# Side-chain replacements in a nanobody against a bacterial lipocalin-like domain-containing protein

The target was a bacterial lipocalin-like domain-containing protein: MNKSEKAVLGAWRITDMEVWDADYFDSEVPAHITLRDDLTGAFQFGLVQGDIDARVGGVGGVALVEFSWSGFDENDPMSGRGWLEVTGDQAQGRIFIHLGDDSAFTAVRAG

The starting binder was this nanobody, numbered sequentially rather than by an antibody scheme: QVQLQESGGGLVQAGGSLRLSCAASGNTFSNYGDGWYRQAPGKEREFVAAILDLGVAFYADSVKGRFTISRDNAKNTVYLQMNSLKPEDTAVYYCASGRKRYWGQGTQVTVSS

Folding the sequences together gives this model.
Amino acid sequence: MNKSEKAVLGAWRITDMEVWDADYFDSEVPAHITLRDDLTGAFQFGLVQGDIDARVGGVGGVALVEFSWSGFDENDPMSGRGWLEVTGDQAQGRIFIHLGDDSAFTAVRAG
Amino acid sequence: QVQLQESGGGLVQAGGSLRLSCAASGNTFSNYGDGWYRQAPGKEREFVAAILDLGVAFYADSVKGRFTISRDNAKNTVYLQMNSLKPEDTAVYYCASGRKRYWGQGTQVTVSS
């Protein structure tokens, strides 16, 4: 596993989103993204949960994660894509819902 | 299907401790992790703690430093260690599986002053 891949692994606490406020995105559990060493993962914000399939790139100390996801908004099946850029313990990115909303987000390493 | 069974609730004096258990039967890990929630009479259910499949835990601000969530994968069991309990912690505590939002029946915790 290369440096960029190692840099993105673990749990990320979503601290802000463009489209939703904390009353929504933290409503069920603190909003988060996880990435495992096989580059699968999961996220949740509000009632939206997704299973992640990721690819990692990047240069110059910035790791870029590009991913697709499938999951649910409560009981409604959903899918989409997204990305995040990781610099140290900080990250920012965007989550897209297929044929739906998309939102920027920021995150900090949670562990 | 996943079945969840909470245990370990009871009556305790303020400042005391309890350890709640949530035994799951059925499937093993979910990608979304497991959690504890609580509901006091006349209030909505609120988040207490969650442990992700990577072992990282999140806590509500009201319980940070007092409660600890942990998981024993061999027993398919999630624990909530509750220390320095306060009357405000009085509630029915529920565990939930993250993937399908399965809920247990709940276990009553009563903290007397």

All structures and effects on binding described here were computed predictions, not measurements.

## Position 99 in CDR3

The opening round made the replacement R99F in the binder's CDR3, where the arginine had only grazed target Q49. When it was introduced, predicted binding improved, and this design became the incumbent, the best so far and the base for further replacements. F99 packed against target V29, H32 and Q44, suggesting that a flat, nonpolar ring suited a surface the arginine had left unused. Binder K100 also gained a salt bridge to target E28 and binder R101 reached target F72, while binder N31 lost a hydrogen bond to target R36.

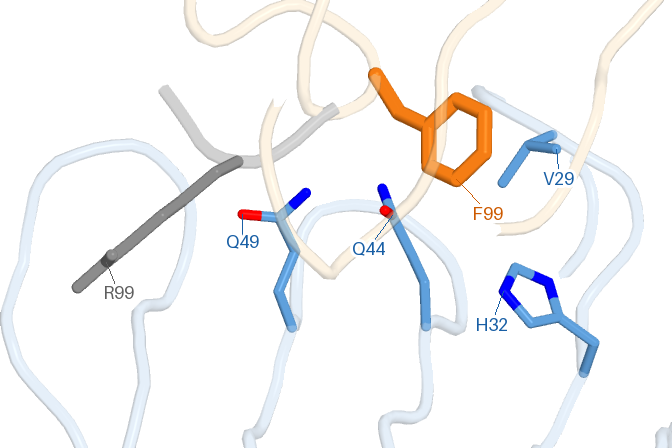
R99F near target V29, H32, Q44 and Q49, with the old binder overlaid on the new pose, the old side chain gray, the new one orange and target residues blue. Dashes in these pictures mark polar contacts in a single prediction; the text counts only contacts that most of the models share.

F99W enlarged the ring that lay against target V29, H32 and Q44. Introduced into the incumbent, it gave a predicted affinity that was severely compromised. The tryptophan packed on target Q49 instead, and the backbone of binder G98 lost its hydrogen bond to that residue. The double ring was probably too bulky for the phenylalanine's site.

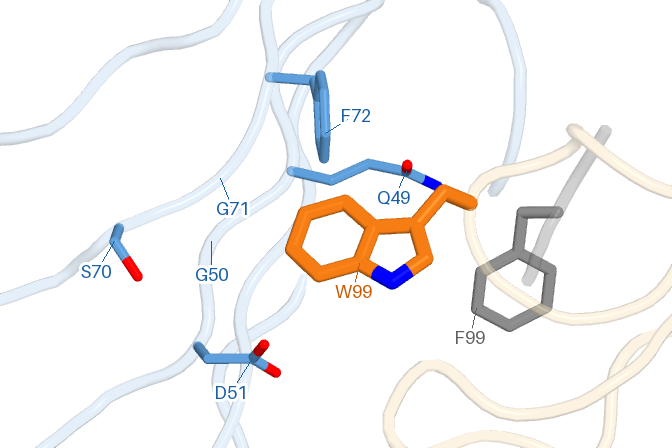
F99W near target Q49, D51 and F72, with the old binder overlaid on the new pose.

## The three CDRs along the target's strands

In CDR2, L52G removed a side chain that packed on target H32 and T34. Its computed effect on binding was strongly unfavorable. The binder could not be placed with confidence, so no new contacts could be assigned. Lost packing and a more flexible loop were both plausible causes.

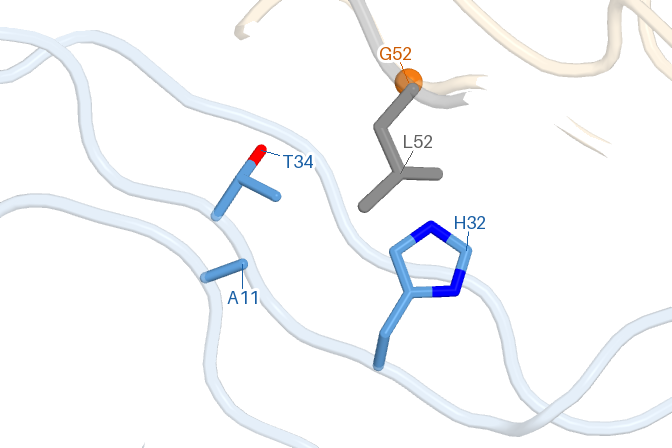
L52G with target A11, H32 and T34.

Y32T altered a CDR1 tyrosine that lay across target A42, Q49, G50 and D51 and hydrogen-bonded to D51. The modelled complex was likely much looser than the incumbent's. Threonine merely brushed target H32, T34 and A42. Binder G98 lost its bond to target Q49, and binder F99 traded target V29 for Q49. A short side chain apparently could not cover this stretch of strand or keep CDR3 in position.

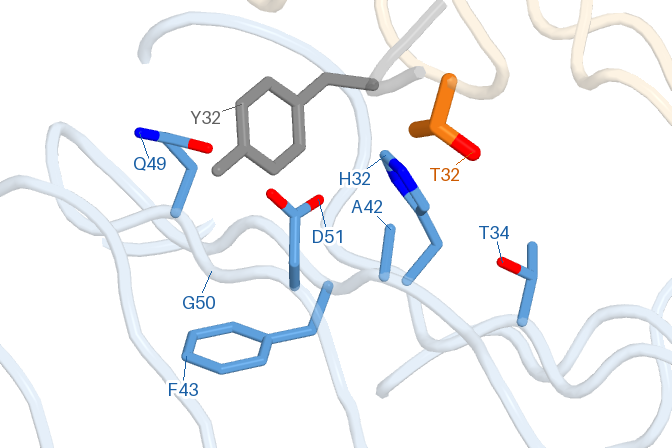
Y32T with target H32, T34, A42, Q49 and D51.

F99Y added a hydroxyl to the binder ring resting on target V29, H32 and Q44. This variant was predicted to bind more loosely. The tyrosine left those partners for target F72, which binder R101 no longer touched. The original site seemed to have little tolerance for a polar tip on the ring.

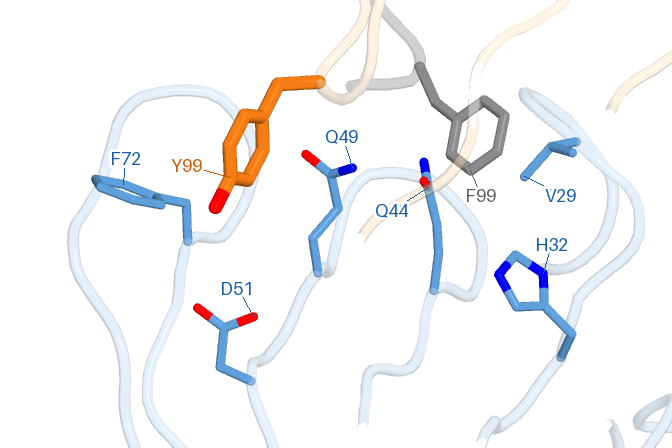
F99Y with target V29, H32, Q44 and F72.

The next round tested D53V in CDR2, where the aspartate formed a salt bridge with target R36. With this replacement, predicted binding declined. Valine made only glancing contact with R36, and framework residue F47 of the binder lost its packing on target V29. Removing the arginine's charge partner was the simplest explanation.

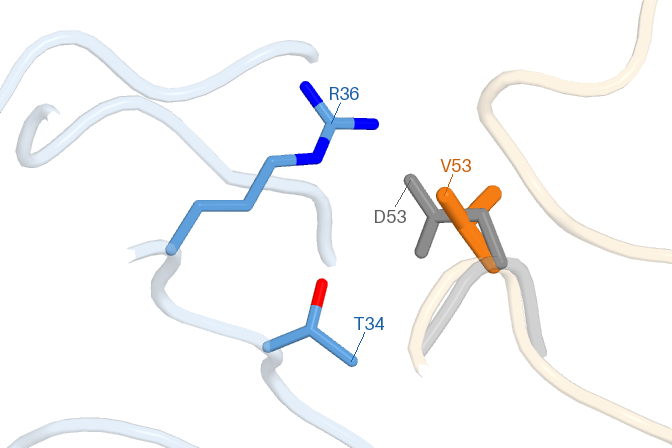
D53V with target T34 and R36.

Y32L put an aliphatic side chain in place of the binder tyrosine spanning target A42, Q49, G50 and D51. It gave a computed affinity that was greatly reduced. Leucine found no stable contact, and the bond from binder G98 to target Q49 disappeared again. Hydrophobicity alone did not appear to substitute for a flat ring and its hydroxyl.

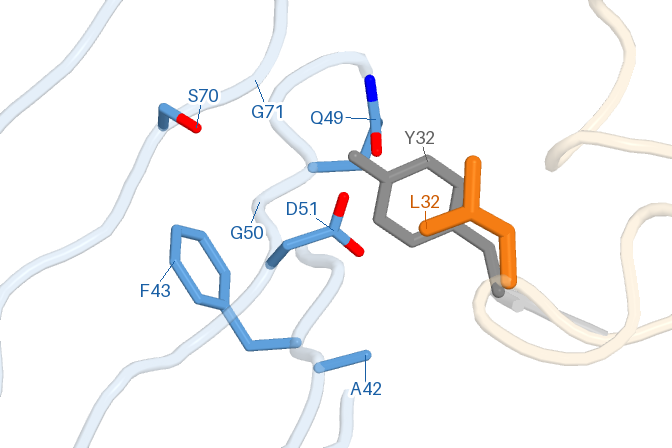
Y32L with target A42, Q49, G50 and D51.

L52F placed an aromatic ring where the binder's leucine met target H32 and T34. The predicted effect was strongly unfavorable. The binding geometry was too uncertain for contacts to explain the result, although the rigid ring may have been harder to accommodate than leucine.

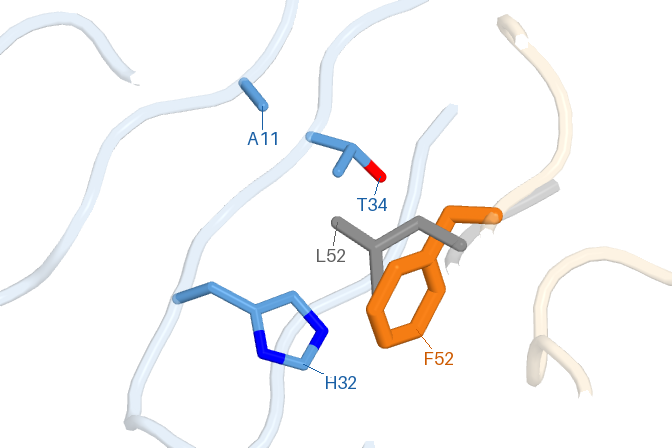
L52F with target A11, H32 and T34.

Y32G deleted the binder side chain that covered target A42, Q49, G50 and D51. The resulting complex was expected to be far looser than the incumbent's. Glycine made no lasting contact and the binder shifted on the target. Binder G98 lost target Q49, and binder F99 lost target V29 and H32, suggesting that the tyrosine helped seat CDR3 as well as its own loop.

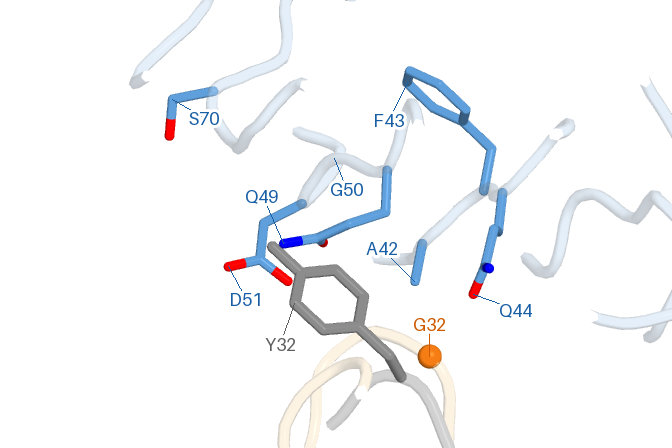
Y32G with target A42, Q44, Q49, G50 and D51.

In CDR2, F58Y added a hydroxyl to a ring packed against target P30, H32 and A110. This binder was predicted to hold the target much more loosely. The tyrosine kept P30 and touched target R13 but left H32 and A110, and binder V56 also lost A110. The hydroxyl may have pushed the ring out of a close fit, disturbing its neighbor.

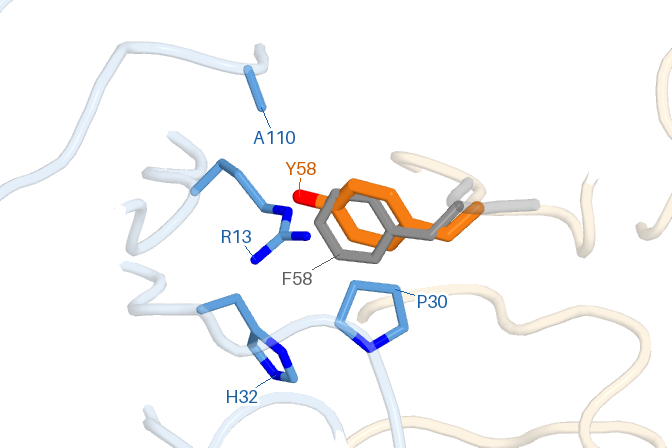
F58Y with target R13, P30, H32 and A110.

Y32R brought a positive charge to the binder position that had packed from target A42 to D51 and hydrogen-bonded to D51. When it was introduced, predicted binding fell sharply. Arginine did form a salt bridge with D51, but the ring's packing and the bond between binder G98 and target Q49 were gone. The charge pair apparently could not make up for those losses.

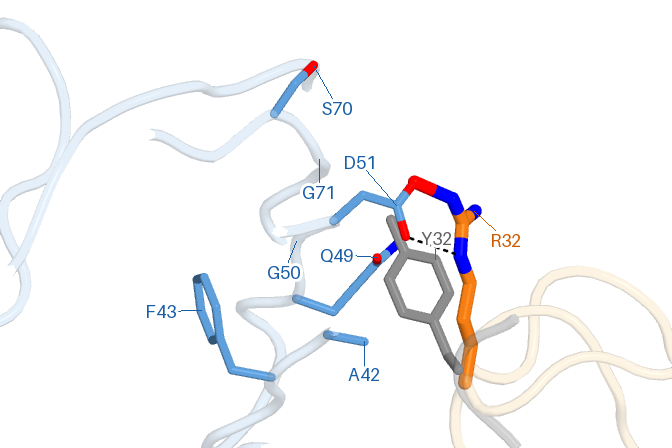
Y32R with target A42, Q49, G50 and D51.

Y32E tried the opposite charge in place of the same tyrosine and its hydrogen bond to target D51. The modelled affinity was heavily compromised. Glutamate hydrogen-bonded to target H32 and retained packing on target A42. Binder G98 lost target Q49, while binder F99 moved onto it from target V29 and H32. The missing ring probably mattered again, and repulsion from D51 may have added to the cost.

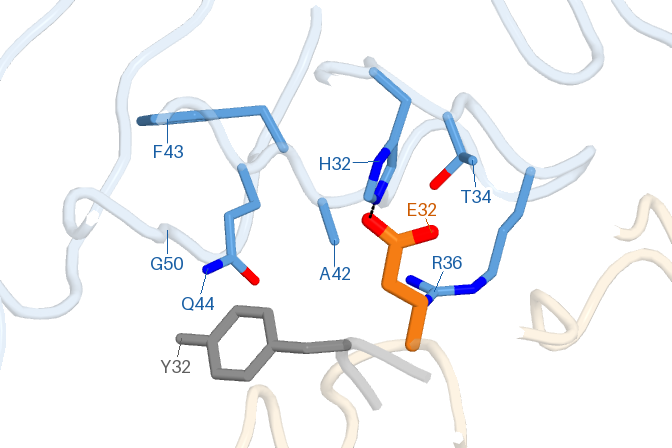
Y32E with target H32, T34, R36 and A42.

## Flanking contacts in CDR3 and CDR1

R101M replaced a CDR3 arginine that packed on target Q49 and F72 and hydrogen-bonded to the backbone of target E74. Its computed effect on binding was essentially neutral, and the incumbent was retained. Methionine only skimmed Q49, and binder F99 lost contact with target H32. The arginine's contacts therefore seemed to contribute little overall.

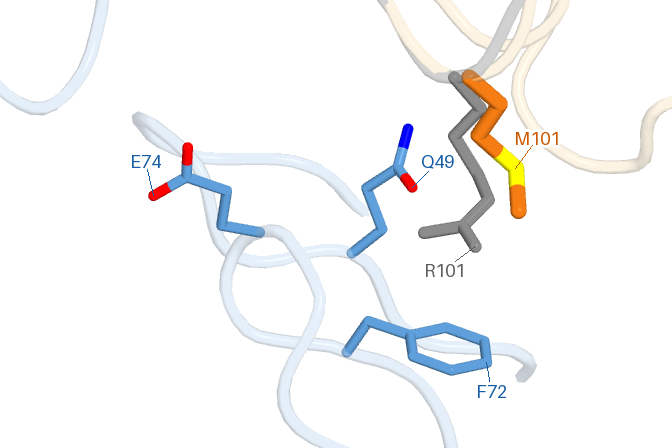
R101M with target Q49, F72 and E74.

R101Y exchanged the same arginine, with its contacts to target Q49, F72 and E74, for an aromatic residue. The modelled complex was likely about as tight as the incumbent's, and the arginine stayed. Tyrosine made no persistent contact, and the salt bridge from binder K100 to target E28 was lost. Neither that bridge nor the side chain at 101 appeared essential.

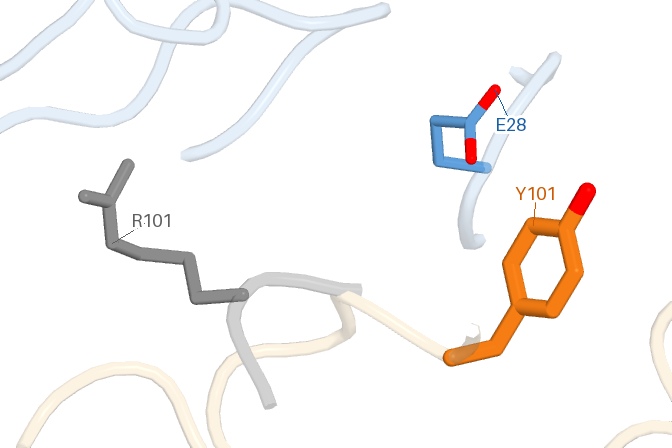
R101Y near target E28, with the old binder overlaid on the new pose.

In CDR1, N31G removed an asparagine that only lightly touched target R36, A42 and D51. The variant was predicted to bind far more loosely. Glycine had no stable partner, and the adjacent binder Y32 lost its packing on target Q49 and G50. The asparagine's own contacts hardly explained so large a change; it may instead have maintained the loop shape that presented Y32.

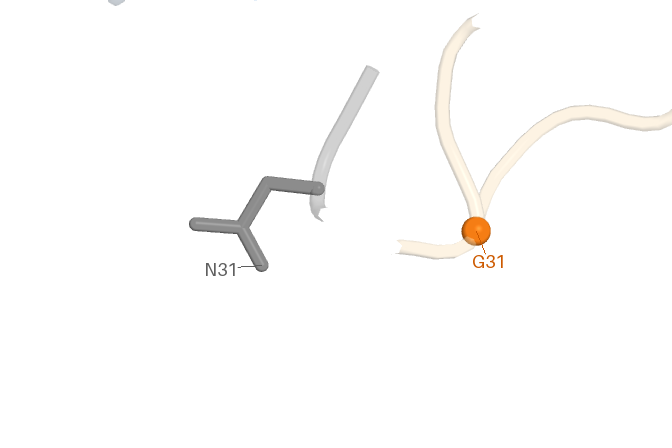
N31G, with the old binder overlaid on the new pose.

Y32D substituted a short acid for the binder tyrosine lying over target A42, Q49, G50 and D51. With it in place, predicted binding dropped steeply. Aspartate hydrogen-bonded to target T34, and binder G98 again lost target Q49. As with glutamate, a new polar contact seemed a poor exchange for the tyrosine's broad coverage.

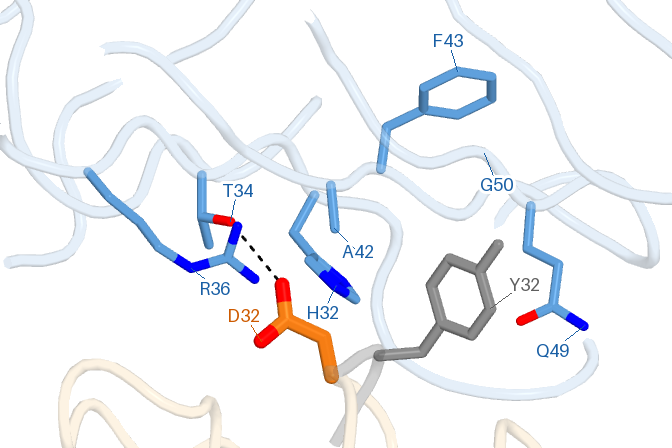
Y32D with target H32, T34, A42 and Q49.

## CDR3 and CDR2 around target Q44 and H32

K100N replaced a CDR3 lysine that packed against target E28 and formed a salt bridge with it. The predicted affinity improved, and this design, which also carried R99F, became the incumbent. Asparagine still packed on E28, added packing on target L47 and hydrogen-bonded to target Q44. A compact amide probably fitted this junction better than a long, flexible cation, and E28 still had a charge partner in the binder's framework residue R45.

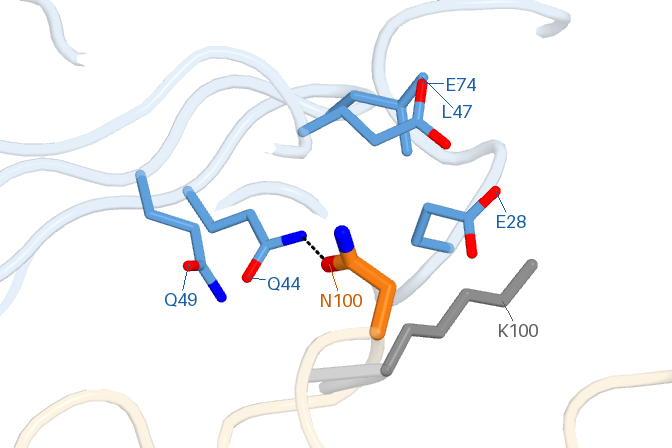
K100N with target E28, Q44 and L47.

L52F was then tested in the new incumbent, where the binder's leucine still packed on target H32 and T34. Its predicted effect was unfavorable, though less so than before. This time the ring kept both contacts, and hydrogen bonds appeared from binder N31 to target D51 and from binder R101 to target Q49. However, binder F99 lost target Q44. The extra bulk may have disturbed the neighboring packing, although the contacts did not settle the cause.

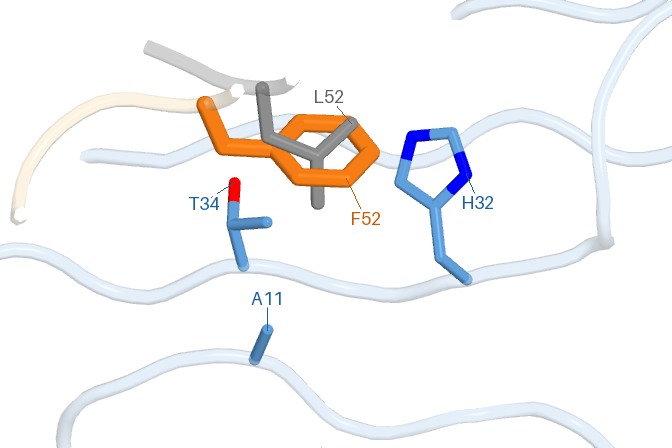
L52F in the N100 background, with target A11, H32 and T34.

F99R restored the original arginine in place of the binder ring on target V29, H32 and Q44. The complex was expected to be much looser than the incumbent's, which was kept. Arginine packed on target Q49 and formed a salt bridge with target D51. Meanwhile binder Y32 lost target G50, binder L52 lost target T34, and the bridge from binder R45 to target E28 broke. The reversal suggested that the phenylalanine's packing remained important alongside N100.

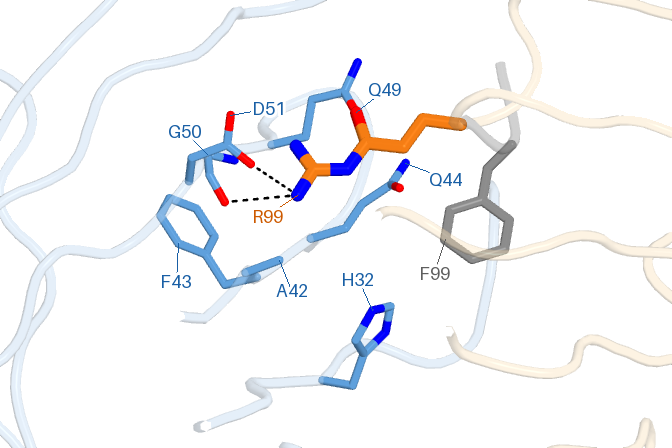
F99R with target H32, Q44, Q49 and D51.

## What the target favors

The best design overall carried R99F and K100N. It was predicted to bind far better than the starting nanobody, with a confidently modelled interface.

Its sequence was: QVQLQESGGGLVQAGGSLRLSCAASGNTFSNYGDGWYRQAPGKEREFVAAILDLGVAFYADSVKGRFTISRDNAKNTVYLQMNSLKPEDTAVYYCASGFNRYWGQGTQVTVSS

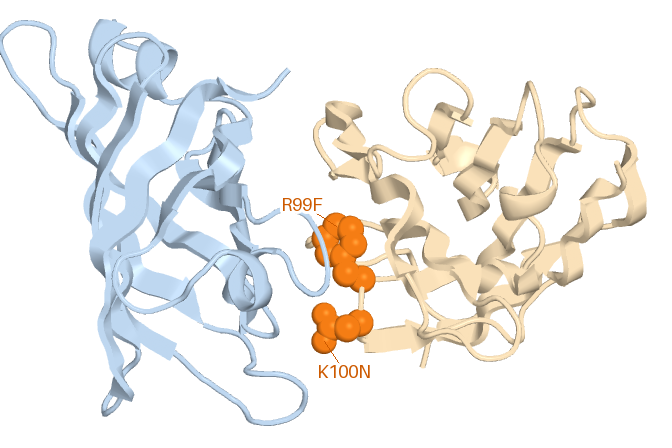
The final complex, with the target pale blue, the binder pale orange and the side chains that differ from the start as orange spheres.

The predictions favored closely fitted side chains across the target's strands and adjoining loops. Binder position 32 called for tyrosine, covering target A42, Q49, G50 and D51; every alternative also broke the bond from binder G98 to target Q49, though no other aromatic was tried. Phenylalanine was preferred at binder 99, against target V29, H32 and Q44, and at binder 58, against target R13, P30, H32 and A110. Leucine suited binder 52, over target H32 and T34.

Among the binder's polar residues, the predictions favored asparagine at 100 for target Q44, aspartate at 53 for target R36, and asparagine over glycine at 31. Position 101 tolerated methionine and tyrosine. Binder Y37, R45 and F47 met the target's E28–P30 loop, and binder L54 and V56 lay near target G10 and A11, but their importance went untested.

The changes to avoid, by these predictions, were glycine at binder 31, 32 or 52, larger side chains at 52 or 99, hydroxyls on the rings at 58 or 99, and loss of the charge at 53. Arginine at 32 or 99 was also disfavored, since a salt bridge to target D51 did not appear to repay the loss of aromatic packing.